Fitting a nanobody to a BrnT family toxin

How do you grip a surface that is partly oily and partly charged? The site on this BrnT family toxin from Moraxella set aliphatic and aromatic side chains beside acids, bases and exposed backbone. A binder had to cover the oily parts without stranding polar groups away from water.

The target sequence: MNQTHIINDITFEWDSNKALLISKTHGVTFQECATILFNPTTITKQDYRDYGERRFISTGCSDKARILTVVWTERYDKIRLITGFLASKDQIKEFYYG

The starting binder, a nanobody: QVQLQESGGGTVQPGGSLKLSCSAAPELTSRIIGMGWFRQAPGQEREFVAGIGWDGGLTYYADSVKGRFTISRDNAMNAVYLQMNSVKAEDTAVYYCAAGRGPIPLYPNSDNYYWGQGTQVTVSS

Residues are numbered sequentially along each chain, with no antibody numbering scheme. All structures and binding outcomes here were computed, and none was measured. A script chose the mutations, always in the binder, and each step was compared with the current lead, initially the starting design.

We begin with I33R + L106E, which the calculation disfavored. The binder's I33, in CDR1, had rested against target T44, F56 and W72, and its L106, in CDR3, against target F38. The variant could not be placed reliably, so its contacts were unknown, but bringing charges to two largely nonpolar spots may have been costly.

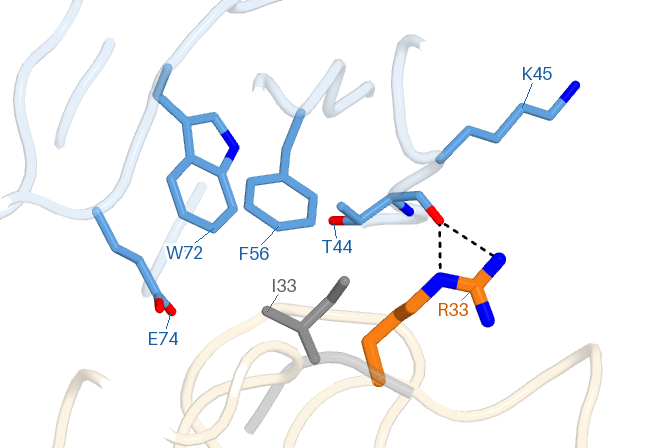
I33R near target T44, F56 and W72, with the old side chain gray, the new one orange and the target's residues blue. In every panel, a dashed line is a polar contact in that particular model; the discussion ignores those that don't recur across predictions.

Next came W54D + P103E, and the modelled interaction got weaker. In CDR2, the binder's W54 had lain against target R54 and F56, while P103 in CDR3 met target L37, W72 and I79. No dependable pose emerged. Acids would presumably cover those surfaces poorly.

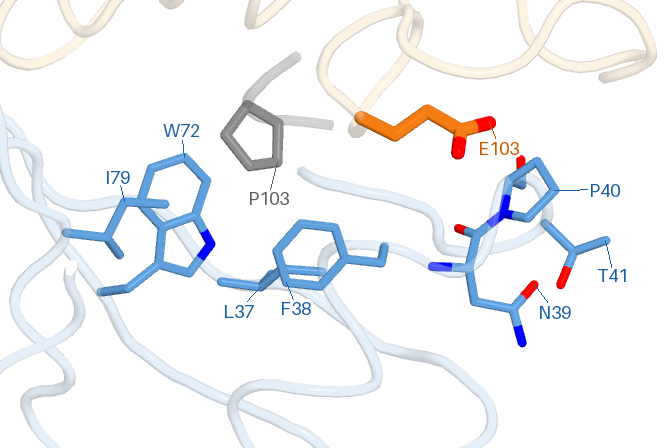
P103E laid onto the earlier design's pose, near target L37, W72 and I79.

L58M + S110V was expected to hurt. The binder's L58, in CDR2, had touched target D77 and I79 and shared a backbone hydrogen bond with target Y76, whereas S110 in CDR3 only grazed target P40. The variant's placement was uncertain, and the old contacts offered no clear explanation.

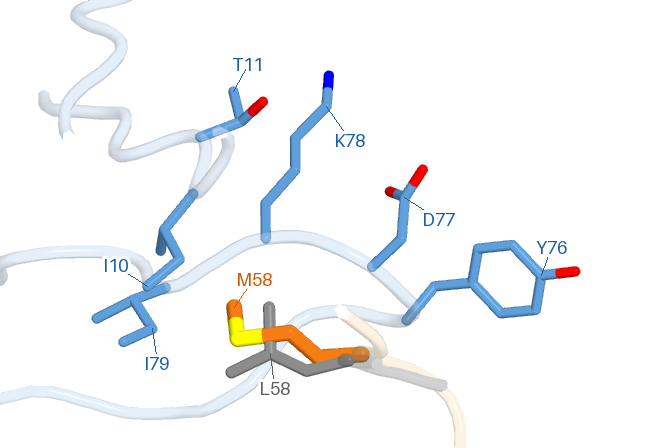
L58M near target Y76, D77 and I79.

G56K + Y107L was less likely to bind, by the model. The binder's G56 had just brushed target E74. Its Y107 had leaned on target P40 and hydrogen-bonded to the backbone of target F38, something a leucine side chain cannot do. That loss may have mattered, though the new pose was too uncertain to tell.

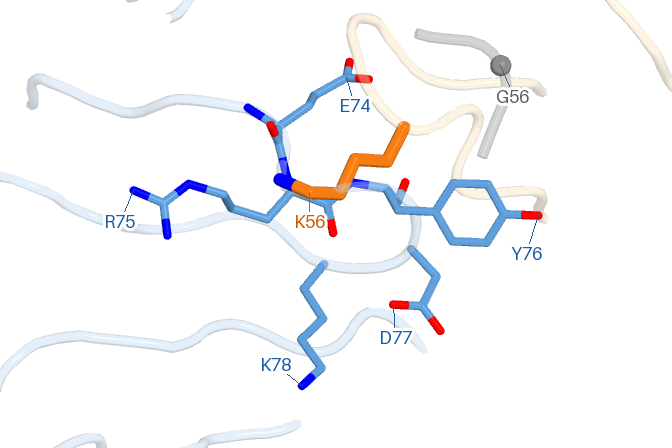
G56K laid onto the earlier design's pose, near target E74 and Y76.

The calculation went against W54Y + L58K + Y60S + R101W. Besides altering binder positions 54 and 58, this shortened Y60, which had touched target D9, and replaced R101, which had a backbone hydrogen bond with target T44. With so many changes and no trustworthy structure, none could be singled out.

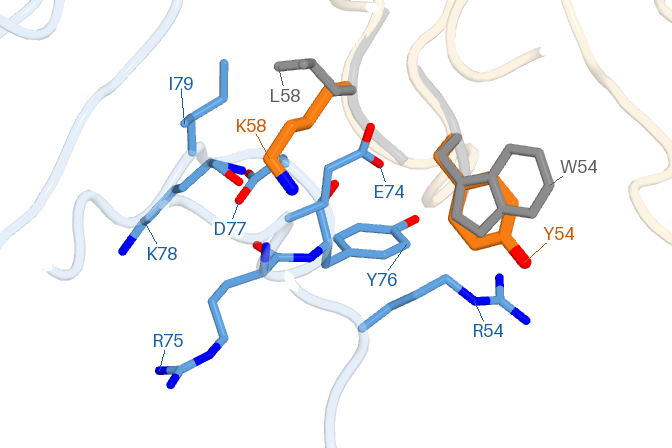
L58K and W54Y laid onto the earlier design's pose, near target R54, E74, D77 and I79.

With L58H + P103I, the modelled interaction weakened. Both original binder residues had touched target I79, and the variant found no settled position. Isoleucine kept position 103 nonpolar, so perhaps proline's shape mattered, or perhaps histidine suited position 58 poorly.

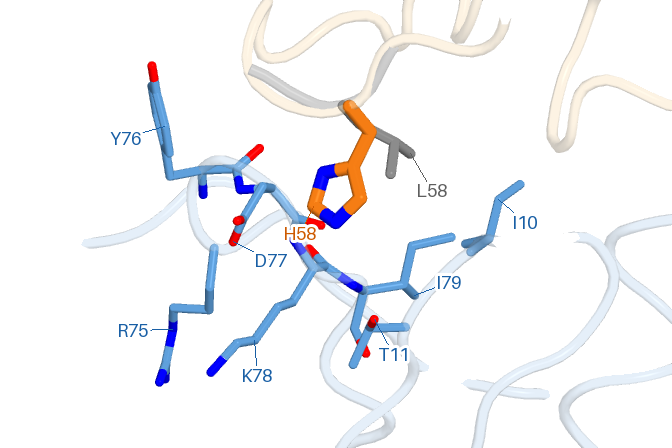
L58H laid onto the earlier design's pose, near target Y76, D77 and I79.

I33M + G53S + L58D + R101A was disfavored by the calculation. The binder's G53 had scarcely reached target E74, while the other positions had made firmer contacts. The model gave no reliable arrangement, but an aspartate replacing binder L58 could have been repelled by target D77.

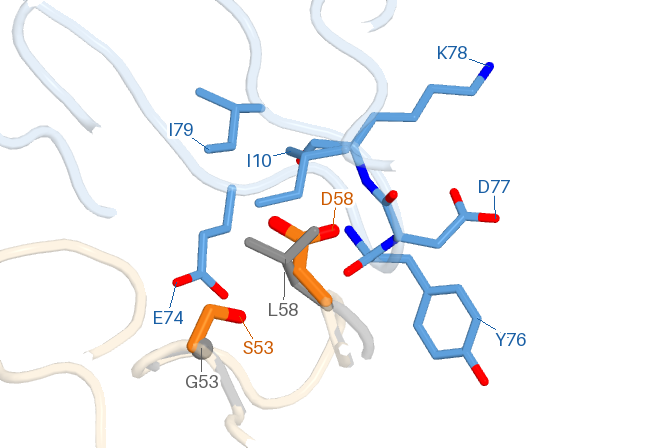
L58D and G53S laid onto the earlier design's pose, near target E74, D77 and I79.

The model rated L58P + R101Y less likely to bind. Remember that binder L58 had shared a backbone hydrogen bond with target Y76. Proline lacks an amide hydrogen and restricts the chain, so it might have disturbed that pairing, although the pose was unresolved and the tyrosine could also have contributed.

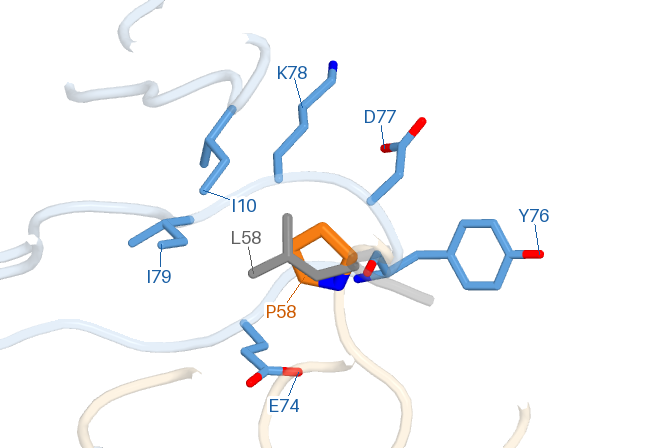
L58P laid onto the earlier design's pose, near target Y76, D77 and I79.

I104S + L106Y, both in CDR3, was expected to hurt. Binder I104 had lightly touched target I10, and binder L106 had sat against target F38. No convincing complex was predicted. Adding hydroxyl groups and changing shape beside these nonpolar residues may have spoiled the fit.

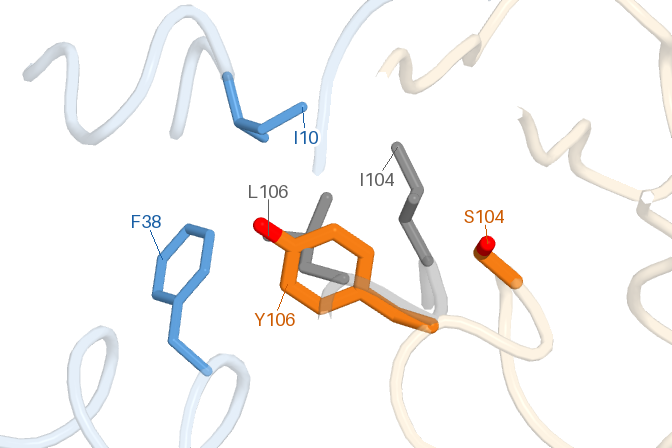
L106Y and I104S near target I10 and F38.

Then came G57R + R101N, and the modelled interaction got stronger. Binder G57 had hardly touched target Y76 and D77, but arginine lay against Y76. Binder N101 kept the backbone hydrogen bond with target T44 and added a bond to the backbone of target T42, plausibly because its short amide suited that strand edge. Binder Y60 also gained a hydrogen bond to the backbone of target N8. The credit could not be divided, and both mutations entered the current lead.

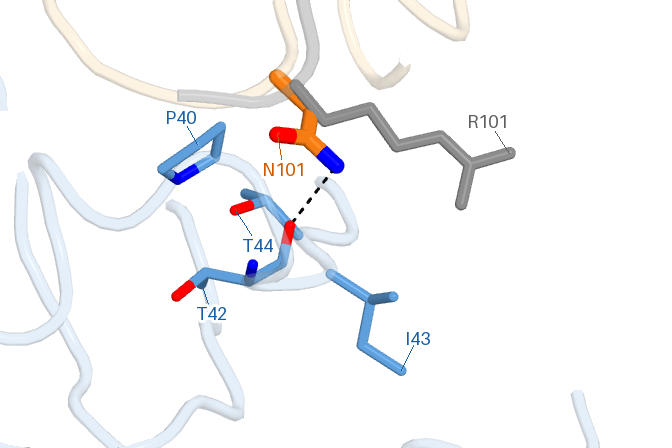
R101N near target T42, I43 and T44.

W54E + P103F was strongly disfavored by the calculation. Binder E54 formed a salt bridge with target R54 but gave up the tryptophan's contact with target F56, and binder D55 lost its backbone hydrogen bond with target E74. Binder F103 kept the proline's partners and added target I10 and F38. Notice that extra contacts did not ensure a better prediction. The lost aromatic cover, or a CDR3 reshaped without its proline, may have outweighed them.

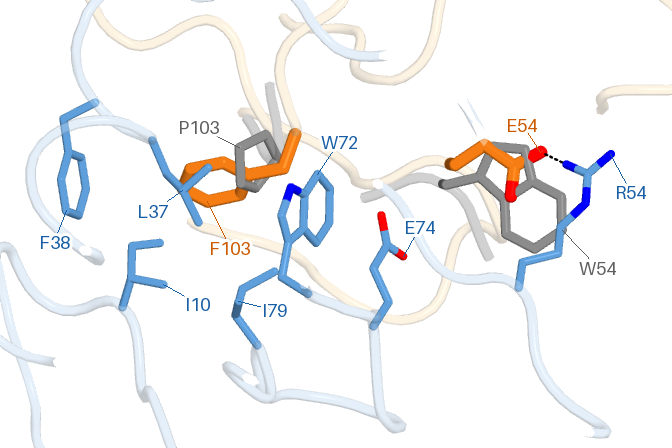
P103F and W54E near target L37, F38, R54 and W72.

For I33M + L58W, the modelled interaction was weaker. Binder M33 kept the isoleucine's partners, and binder W58 added target I10 and K78. Elsewhere, binder R57 hydrogen-bonded to the backbone of target E74 and binder I104 reached target L37 and F38, while binder Y60 let go of target N8 and D9. These mixed changes did not explain the result.

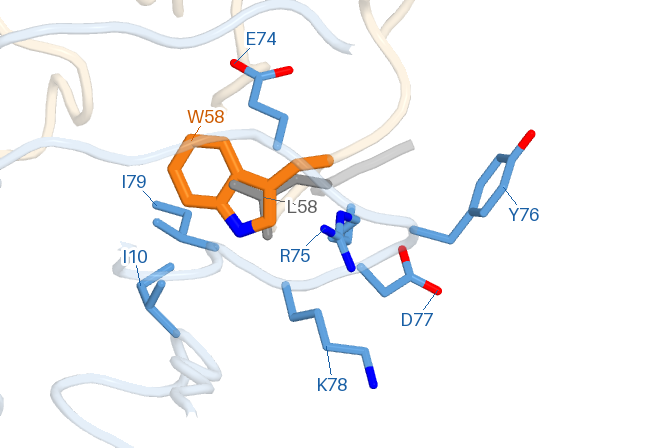
L58W near target I10, D77, K78 and I79.

T29I + S30D + G53M + P103L was much less likely to bind, by the model. Binder T29 and S30 had only skimmed target Q46, and the variant had no credible pose. Methionine might have crowded the space binder G53 left near target E74, and the proline facing target L37 and W72 was again gone.

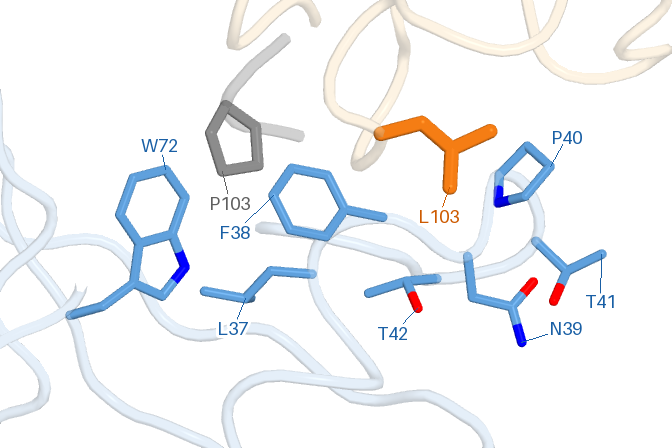
P103L laid onto the earlier design's pose, near target L37, F38 and W72.

S30H + L58H + Y60H + P103E was expected to hurt badly. It replaced binder Y60, which had bonded to the backbone of target N8, and put polar groups where binder L58 and P103 had met target I79. The model could not position it with any certainty, but lost nonpolar contact was a plausible cause.

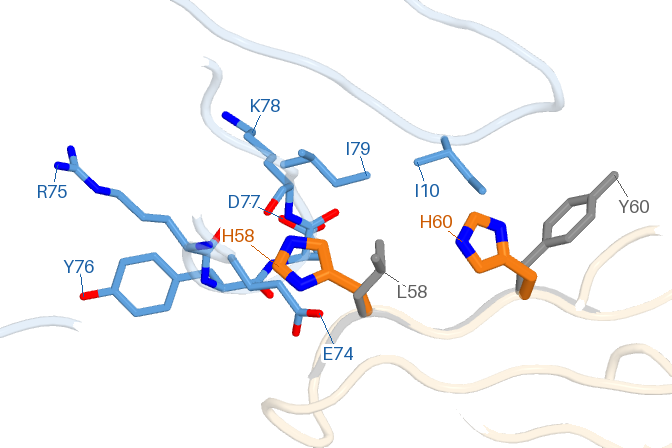
L58H and Y60H laid onto the earlier design's pose, near target I10, D77 and I79.

With I33V + W54Y + L58I + G102V, the modelled interaction became far stronger. Binder V33 kept target T44 and W72 but left F56, while binder Y54 preserved the tryptophan's contacts. Binder I58 added target I10, E74 and K78. Binder G102 had merely brushed target L37, whereas valine met target F38, N39 and P40.

The neighbors shifted too. Binder D55 formed a salt bridge with target R54, and binder I104 gained contact with target F12 and a backbone hydrogen bond with target L37, although binder Y60 released target N8 and D9. Compact branched side chains may have seated the loops better, but no mutation was tested alone. All four passed into the current lead.

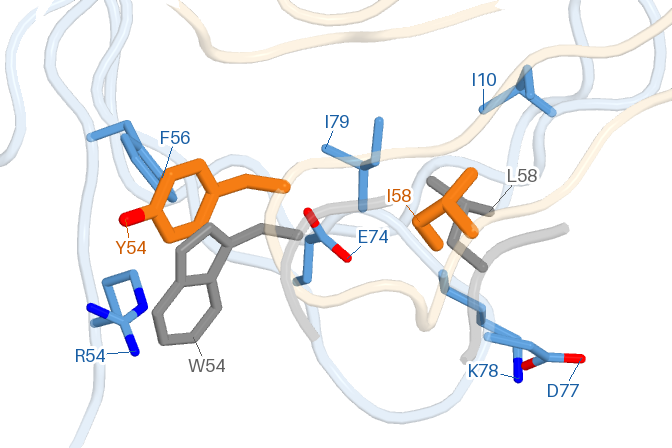
L58I and W54Y near target I10, R54, F56 and I79.

Y54W + D55S + V102T + L106R left the modelled interaction about the same. Binder W54 matched the tyrosine's contacts. Binder S55 gave up the salt bridge with target R54, but replaced a like-charge approach to target E74 with a hydrogen bond. Binder T102 traded some packing for hydrogen bonds to the backbone of target L37, N39 and T42. Binder R106 kept target N8 but lost F38, and binder I58 lost target I10. Gains and losses may have cancelled, and the current lead stayed.

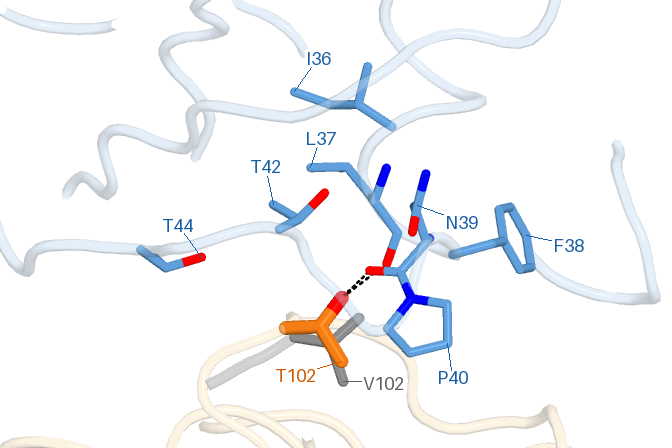
V102T near target L37, N39, P40 and T42.

P105I + N112D, both in CDR3, was expected to help. Binder position 105 had no lasting target contact before or after, and binder D112 touched target P40 and T41 just as the asparagine had. Binder V102 moved from target F38 and N39 toward T42, and binder I58 lost target I10. The contacts did not account for the gain, though a change in loop shape was possible. Both mutations were kept.

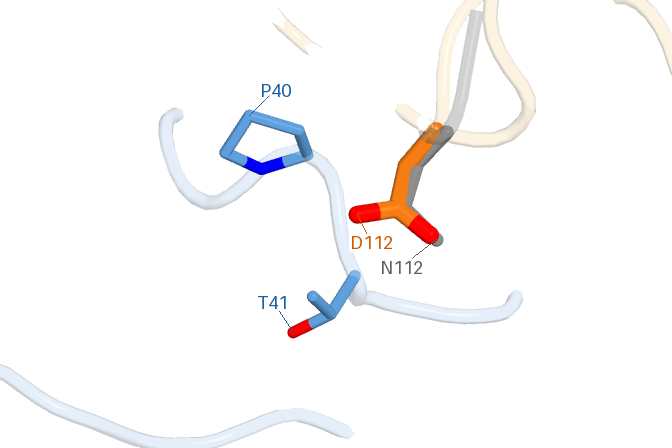
N112D near target P40 and T41.

That design was the best overall, carrying I33V + W54Y + G57R + L58I + R101N + G102V + P105I + N112D. The calculation favored it far above the start and gave it a confident interface.

Its sequence: QVQLQESGGGTVQPGGSLKLSCSAAPELTSRIVGMGWFRQAPGQEREFVAGIGYDGRITYYADSVKGRFTISRDNAMNAVYLQMNSVKAEDTAVYYCAAGNVPIILYPNSDDYYWGQGTQVTVSS

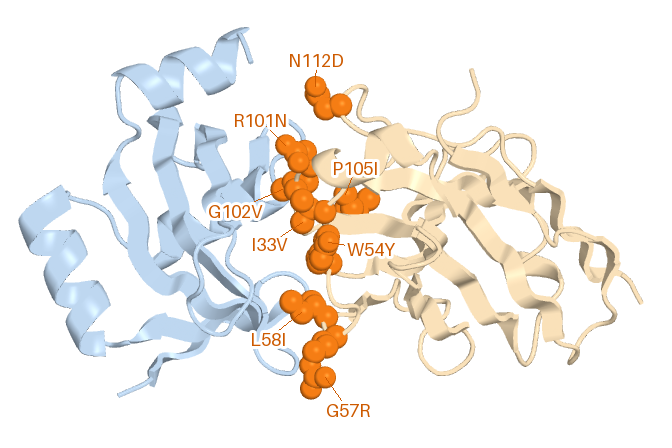
The whole final complex, with the target pale blue, the binder pale orange and side chains that differ from the start as orange spheres.

So what did this target want? With the caution that mutations always came in groups, the predictions favored compact nonpolar side chains over its oily surface. Binder V33 and P103 met target W72, V102 met target L37 and T42, I58 met target I79, and I104 spread across target I10, F12, L37, F38 and I79. They also favored an aromatic ring at binder position 54, against target R54 and F56, and arginine at 57, against target Y76.

Among polar contacts, the predictions favored a short amide at binder position 101, hydrogen-bonding to the backbone of target T44. The best design also held salt bridges from binder D55 to target R54 and from framework K66 to target D9, while binder Y107 and D112 rested beside target P40. Binder positions 55, 102 and 106 appeared to allow some polar alternatives, at least in combination.

The predictions argued against acids at binder position 54, arginine or methionine at 33, and charged or bulky residues at 58. Every variant that replaced binder P103 was disfavored. Above all, they suggested choosing side chains for their fit, since a bigger residue with more neighbors did not reliably improve the modelled interaction.